# Nanobody substitutions at the surface of the endoribonuclease YoeB

Target, bacterial YoeB: MNWNLVYTKQAQKDAKKLAASNLKDKAQSLLDIIQINPFQNPPPYEKLVGDLERAYSRRINIQHRLVYEVIESENTAKILRMWTHYE

Starting binder, a 125-residue nanobody (VHH): QVQLVESGGGLVQAGGSLRLACIASGRTSGINASAWFRQAPGKEREFVAAILWSDGATYYGESVKGRFTISRDNAKNTVYLQMNRLKPEDTAVYFCAALVPLRTVNPLENHQLFWGQGTQVTVSS

Co-folded model of the target and the binder:
């Protein structure tokens, strides 16, 4: 089953910062994995709680995380952030 | 366009081995990842294995980890799935998939997943 990736406006801004950085390849590999299987483990992910109940986080490096929602009814992964530490 | 053709399927007894191949043709430059999926009758399509073309990293579904190995040969157009210690529950149509960037992508992606037609694997008890 293939997954569609969609990006918030903030995630598009984050993607531009990543493309100009040494983290581009790692971020691209995680996005590729998410598009193939958003629940693939490894690499590990964390399910977020609270306001972001359908959201998941994968580590880009020690400081930055890729945060996305999974909308199973639409086979869609919505990328929320890619350039911030989120707890 | 990218075209994918699977081969190597067939009938095998439990405990046996098979090697599937996926040959890509057409616009194969820019394939970012290759993967295998399978679908048994009455079930949803299940992820089996993936390999990233950039660094060769491999990923496996939990049900096949330790038994199946995905690889890519030095000619960049063929991806293999070595299936060992096969079980009847591995019976399915196996599909090759390739993740290919769309031309209009702004910096980090919009890829499309292309699919082969599938090859039948049947494991008898």
């Amino acid at each position: 089953m293939n997954w569609n990736l969609v990006y918030t406006k903030q995630a598009q801004k984050d993607a531009k910062k990543l493309a100009a950085s040494n983290l581009k390849d790692k971020a691209q590999s995680l996005l590729d994995i998410i598009q193939i299987n958003p629940f693939q483990n490894p690499p590990p992910y964390e399910k977020l709680v609270g306001d972001l109940e359908r959201a998941y986080s994968r580590r880009i490096n020690i400081q930055h995380r890729l945060v996305y929602e999974v909308i199973e009814s639409e086979n869609t992964a919505k990328i929320l952030r890619m350039w911030t530490h989120y707890e | 366009q990218v075209q994918l053709v699977e081969s190597g399927g067939g009938l095998v007894q439990a405990g046996g081995s098979l090697r599937l191949a996926c040959i890509a043709s057409g616009r194969t430059s820019g394939i970012n990842a290759s993967a295998w999926f399978r679908q048994a009758p009455g079930k949803e399509r299940e992820f089996v294995a993936a390999i990233l073309w950039s660094d060769g990293a491999t990923y496996y579904g939990e049900s096949v980890k330790g038994r199946f190995t995905i690889s890519r040969d030095n000619a960049k157009n063929t991806v293999y799935l070595q299936m060992n210690r096969l079980k009847p529950e591995d019976t399915a149509v196996y599909f090759c998939a390739a993740l290919v960037p769309l031309r209009t992508v702004n910096p980090l992606e919009n890829h499309q997943l292309f699919w082969g037609q599938g090859t039948q694997v049947t494991v008898s008890s």

The site on YoeB was largely helical, spanning Gln12 to Ala19 and Lys24 to Ile36. It also took in strand residues Asn4, Leu5 and Tyr7, and loop residues at the N terminus, between Asn37 and Pro43, and at Met82. Numbering runs sequentially along each chain rather than by an antibody scheme.

All structures and binding effects here were computed, and experiments might show otherwise. Each step altered the best design so far, called the reference, and was compared with it. The starting nanobody could not be placed on the target with confidence.

## Step 1: Leu52Thr and Gln112Arg

Leu52Thr in CDR2 and Gln112Arg in CDR3 gave a predicted gain and formed the new reference. The binder now had a defined pose, in which Thr52 packed against target Ser29 and hydrogen-bonded to it, as suits two small hydroxyl side chains. Arg112 only grazed target Asn2. Neither substitution could be credited separately.

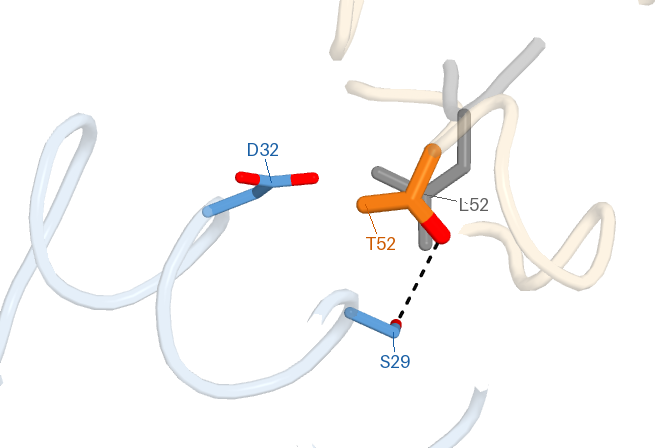
Leu52Thr beside target Ser29 and Asp32, with the old side chain gray, the new one orange and target residues blue. Throughout, dashed lines are the polar contacts of just the one model drawn; the discussion ignores those that don't recur across predictions.

## Step 2: Asn32Arg and Glu109Leu

Combining Asn32Arg in CDR1 with Glu109Leu in CDR3 was expected to reduce affinity, and the pair was dropped. Binder Asn32 had packed and hydrogen-bonded with target Asp32, whereas Glu109 had no stable partner. The variant lacked a reliable pose, so no new contacts could be assessed.

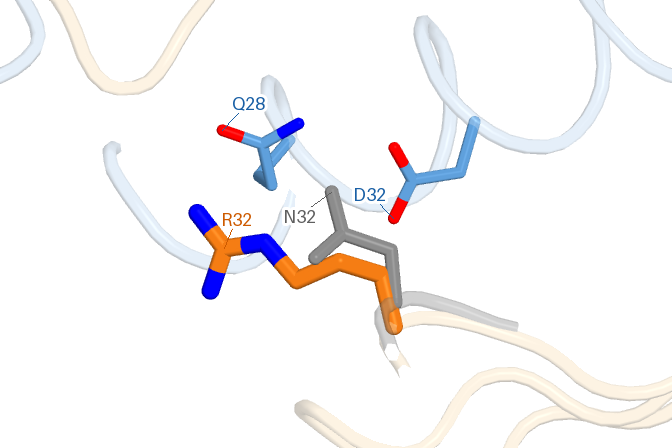
Asn32Arg near target Gln28 and Asp32.

## Step 3: Ala33Asp and Ala57Val

With Ala33Asp in CDR1 and Ala57Val in CDR2, the nanobody was far less likely to bind, by the model, and the reference stood. Ala33 had lightly touched target Asp32 and Ile36, and Ala57 target Ser29. The pose became uncertain. A carboxylate between an acid and a hydrophobic residue was a plausible cause, although the bulkier valine may have contributed.

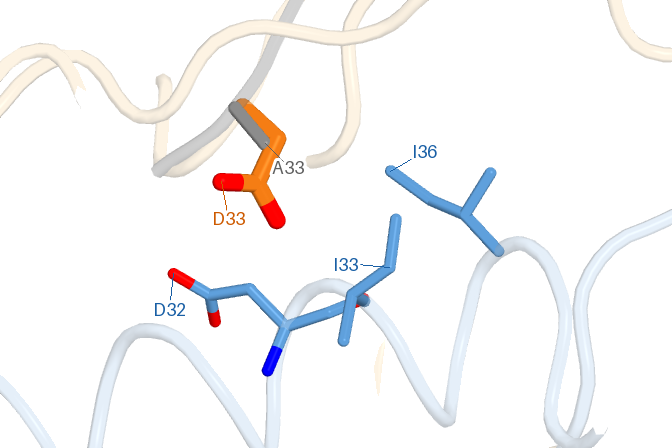
Ala33Asp, laid onto the earlier pose, with target Asp32, Ile33 and Ile36.

## Step 4: Asn32Arg

Asn32Arg alone was a predicted loss and was not kept. The asparagine's hydrogen bond to target Asp32 was given up, and again no dependable pose emerged. In this background, offering an opposite charge to that aspartate was not enough.

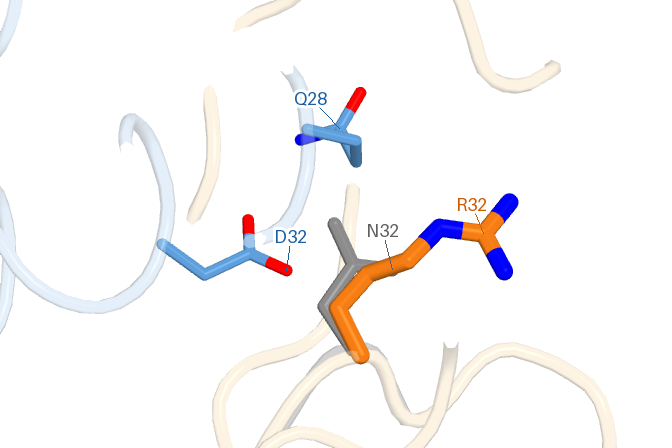
Asn32Arg with target Gln28 and Asp32.

## Step 5: Asn32Arg, Pro107Gly and His111Ala

Asn32Arg together with Pro107Gly and His111Ala in CDR3 was expected to enhance affinity, and all three were carried forward. Arg32 now formed a salt bridge with target Asp32 and packed against it and Gln28. Pro107 had brushed target Gln28, while Gly107 lay near Ala19 and Lys24. Ala111 kept a backbone hydrogen bond to target Gln35 but lost the histidine's other contacts with Gln35 and Asn2.

Elsewhere, binder Leu99 gained packing on target Ile36, Val105 on Tyr7, and Asn106 a hydrogen bond to the Gln12 backbone. Binder Thr52 and Ser54 lost contacts with target Ser29 and Asp25. Since arginine alone had hurt, the smaller CDR3 residues probably let the loop settle in a way that accommodated it.

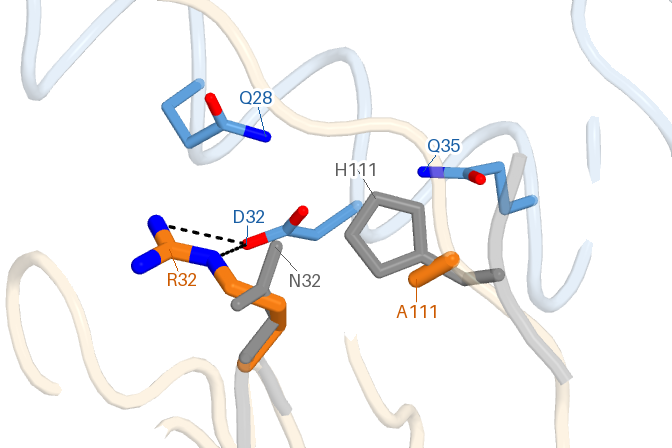
Asn32Arg and His111Ala with target Gln28, Asp32 and Gln35.

## Step 6: Glu109Leu

Glu109Leu was superior by the score and entered the reference. Both residues hydrogen-bonded to target Gln28 through their backbone, but leucine also packed against it. Covering the glutamine with an uncharged side chain apparently outweighed the loss of binder Arg32's packing there and of binder Asn110's hydrogen bond to target Tyr7. The same substitution had been part of the loss in step 2, in a background where Arg32 alone unsettled the pose.

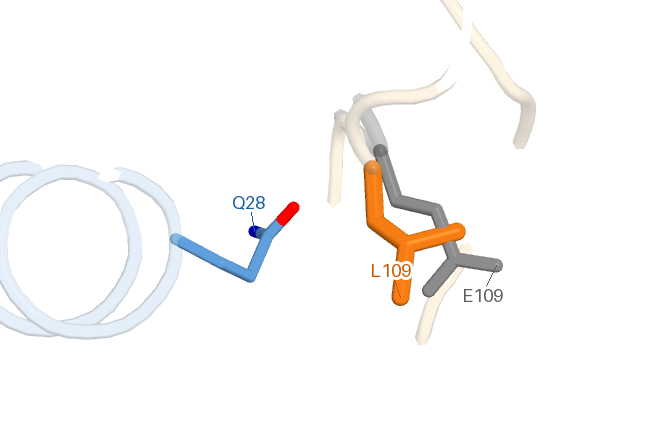
Glu109Leu against target Gln28.

## Step 7: Gly107Ala

Gly107Ala produced a large predicted loss and was rejected. The position moved from target Ala19 and Lys24 toward Gln28, and the pose shifted. Binder Leu99, Val105 and Asn106 lost the contacts gained in step 5. New packing by binder Arg32, Leu99 and Leu109 on target Gln28, Gln35 and Tyr7 did not compensate. The earlier proline had also lain near Gln28, suggesting that the favored loop arrangement needed glycine's small size or backbone freedom.

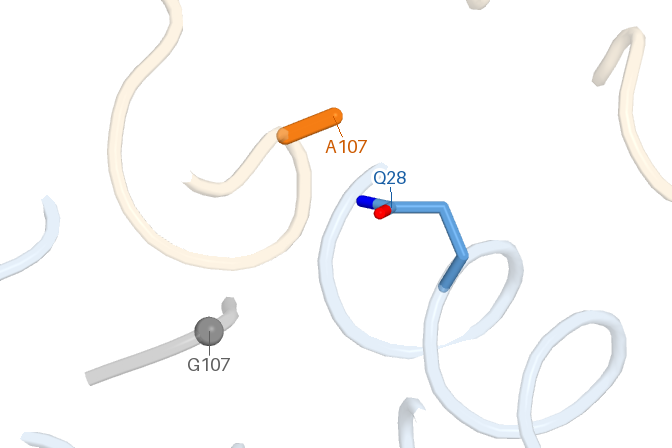
Gly107Ala near target Gln28, with the old binder laid onto the new pose.

## Step 8: Thr52Leu, Asp55Asn and Tyr59Phe

The CDR2 substitutions Thr52Leu, Asp55Asn and Tyr59Phe were expected to help, and became part of the reference. Thr52 no longer had a steady partner, and the restored leucine packed on target Ser29. Asn55 grazed the same serine, where aspartate had made no lasting contact. Phe59 retained the tyrosine's packing on target Ile33, Gln40 and Pro43, so the hydroxyl seemed dispensable on this largely nonpolar patch. The individual contributions were not separated.

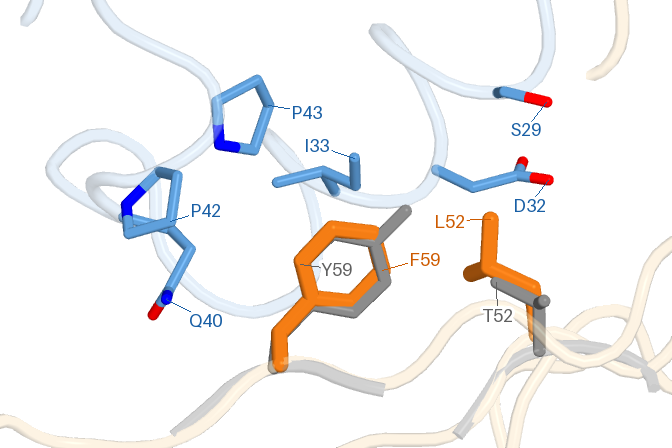
Tyr59Phe and Thr52Leu with target Ser29, Asp32, Ile33, Gln40, Pro42 and Pro43.

## Step 9: Arg32Pro, Phe59His and Leu109Ile

Arg32Pro, Phe59His and Leu109Ile were expected to reduce affinity sharply, leaving the reference unchanged. Pro32 still packed on target Asp32 but could not form the salt bridge. His59 kept the ring's packing and added a hydrogen bond to the backbone of target Pro42, while Ile109 reproduced leucine's contacts. The missing charge pair was the most visible cost, although contacts alone did not explain so large a drop.

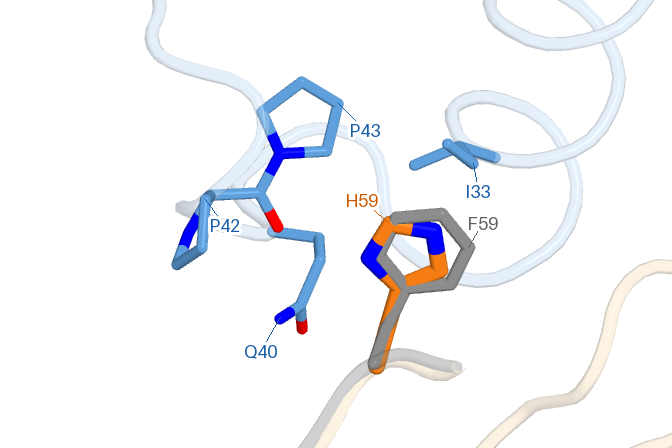
Phe59His among target Ile33, Gln40, Pro42 and Pro43.

## Step 10: Val105Ile

Val105Ile in CDR3 left predicted affinity about the same, and valine was retained. Both branched side chains packed on target Tyr7, and the extra carbon found no new partner.

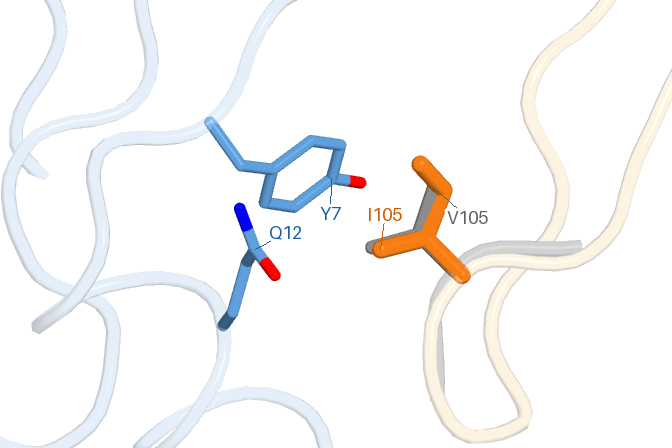
Val105Ile with target Tyr7 and Gln12.

## Step 11: Leu109Gly, Ala111Lys and Arg112Gln

A variant carrying Leu109Gly, Ala111Lys and Arg112Gln was far inferior by the score and was set aside. Gly109 lost both contacts with target Gln28, and Gln112 gave up packing on target Asn2. Lys111 added a salt bridge to target Asp32, but binder Val105 left target Tyr7, and Asn106 left Gln12 and Ala15. The extra charge pair apparently could not offset the disturbance of CDR3.

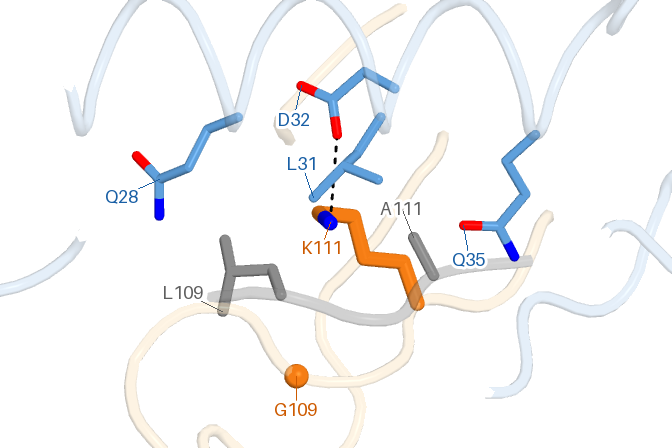
Ala111Lys and Leu109Gly with target Gln28, Leu31, Asp32 and Gln35.

## Step 12: Ser54Met, Asn55Arg and Gly107Ala

Ser54Met and Asn55Arg in CDR2, with Gly107Ala, were expected to hurt considerably and were not adopted. The CDR2 positions traded faint contact with target Ser29 for Asp25, which Met54 packed against and Arg55 just reached. Ala107 again approached target Gln28, and binder Val105 and Asn106 again lost their partners. The resemblance to step 7 pointed to the alanine, leaving the effect of the other two uncertain.

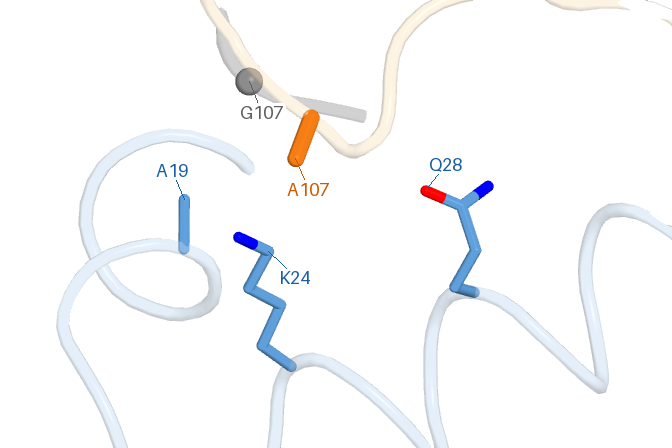
Gly107Ala with target Ala19, Lys24 and Gln28.

## Step 13: Arg32Leu and Leu52Lys

Arg32Leu with Leu52Lys made the nanobody less likely to bind, by the model, so the reference was kept. Leu32 only packed on target Asp32, and Lys52 took over the salt bridge while abandoning target Ser29. Binder Leu108 also lost its packing on target Ala19. Supplying the charge from CDR2 thus seemed an incomplete replacement for the previous arrangement.

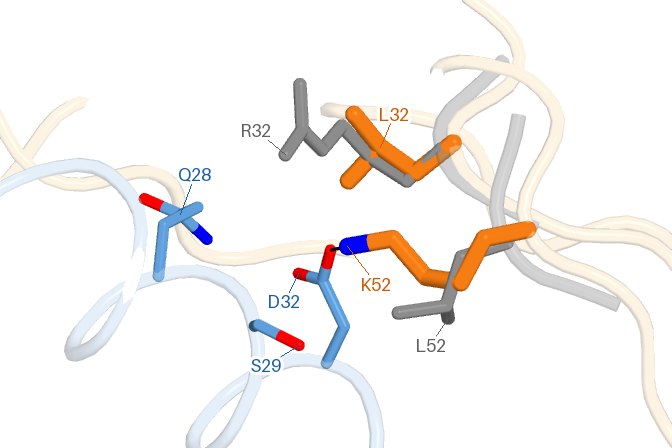
Leu52Lys and Arg32Leu with target Gln28, Ser29 and Asp32.

## Step 14: Leu52Val, Arg103Asp and Arg112Pro

A large predicted loss followed Leu52Val in CDR2 with Arg103Asp and Arg112Pro in CDR3, and none was retained. The shorter Val52 no longer reached target Ser29, Asp103 lost a marginal contact with target Leu5, and Pro112 only skimmed target Asn2 and Gln35. Binder Asn110 also detached from target Leu5, and Tyr60 lost its backbone hydrogen bond to target Gln40. Proline may have strained the loop, but the damage could not be assigned to one position.

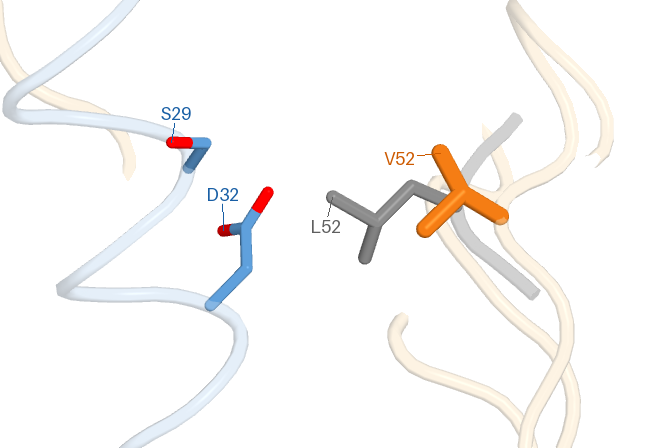
Leu52Val near target Ser29 and Asp32.

## Step 15: Ala35Gly, Leu99Phe and Leu113Ser

Ala35Gly in CDR1, with Leu99Phe and Leu113Ser in CDR3, was expected to reduce affinity greatly and was discarded. All three original residues had touched target Ile36, alanine only lightly. Gly35 lost contact, Ser113 packed and hydrogen-bonded only with target Asn2, and Phe99 kept Ile36 but exchanged Asp32 for Asn2. Framework Phe37 of the binder also left Ile36. Stripping the nonpolar cover from this isoleucine was a likely cause.

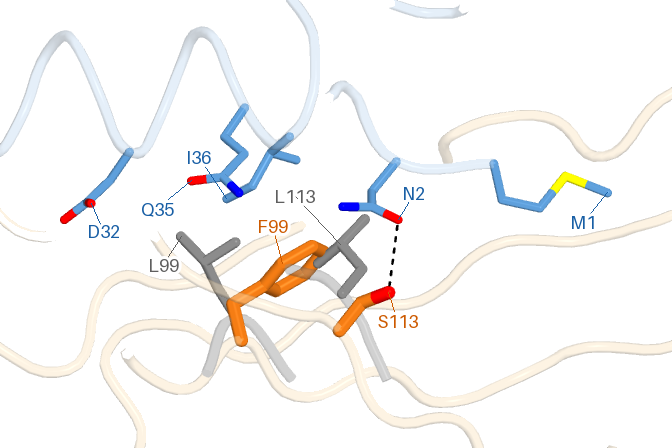
Leu99Phe and Leu113Ser with target Met1, Asn2, Asp32, Gln35 and Ile36.

## Step 16: Asn55Ser, Leu108Val and Asn110Glu

Asn55Ser in CDR2, with Leu108Val and Asn110Glu in CDR3, left the nanobody much less likely to bind, by the model, and the reference stood. Leu108 had filled a hydrophobic patch of target Ala15, Ala19, Leu31 and Met82, whereas the shorter valine packed only on Tyr7. Glu110 lost the asparagine's packing and hydrogen bond with target Leu5, and Ser55 lost a slight contact with target Ser29. Binder Val105 and Asn106 were dislodged too, suggesting that these CDR3 contacts depended on one another.

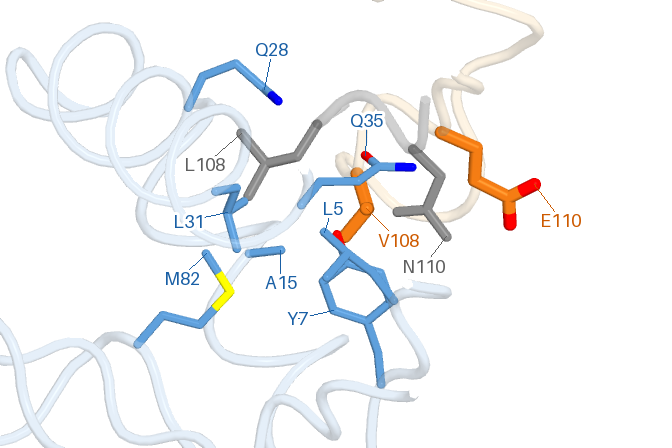
Leu108Val and Asn110Glu with target Leu5, Tyr7, Ala15, Gln28, Leu31, Gln35 and Met82.

## The resulting design

The best design was the reference from step 8: QVQLVESGGGLVQAGGSLRLACIASGRTSGIRASAWFRQAPGKEREFVAAILWSNGATFYGESVKGRFTISRDNAKNTVYLQMNRLKPEDTAVYFCAALVPLRTVNGLLNARLFWGQGTQVTVSS

It differed from the start by Asn32Arg, Asp55Asn, Tyr59Phe, Pro107Gly, Glu109Leu, His111Ala and Gln112Arg. It was far superior by the score, and its modelled interface was confident.

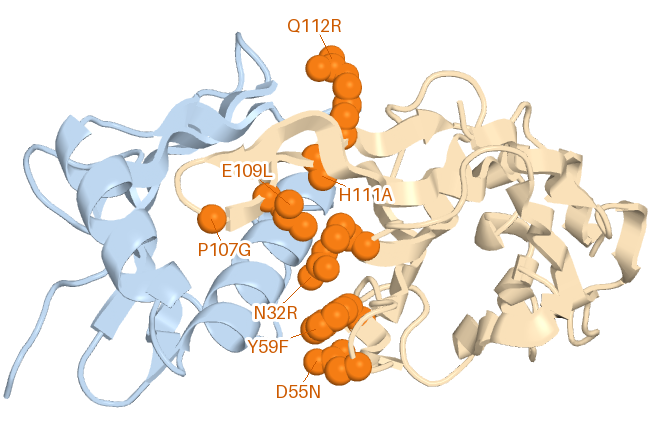
The final complex, with the target pale blue, the binder pale orange and side chains differing from the start as orange spheres.

## What the predictions favored on YoeB

CDR3 carried much of the interface. The predictions favored glycine at binder position 107, leucine at 108 on the patch around target Leu31, and leucine rather than glutamate at 109 against Gln28. Valine or isoleucine served at 105 against target Tyr7. Binder Asn106 and Asn110 hydrogen-bonded to the target backbone at Gln12 and Leu5, while Ala111 and Arg112 met Gln35 and Asn2.

Target Ile36 was best surrounded by nonpolar side chains, namely binder Phe37, Phe47, Ala50, Leu99 and Leu113. Phenylalanine at binder position 59 suited target Ile33, Gln40 and Pro43, and Leu52 reached Ser29. Binder Arg32 paired with target Asp32, but was favored only once CDR3 had changed.

The clearest thing to avoid was alanine at 107. On the evidence of combined substitutions, the predictions also disfavored smaller side chains at binder positions 108, 109 and 113, acids at 33 and 110, and prolines at 32 and 112. New salt bridges and hydrogen bonds did not rescue variants that gave up established contacts.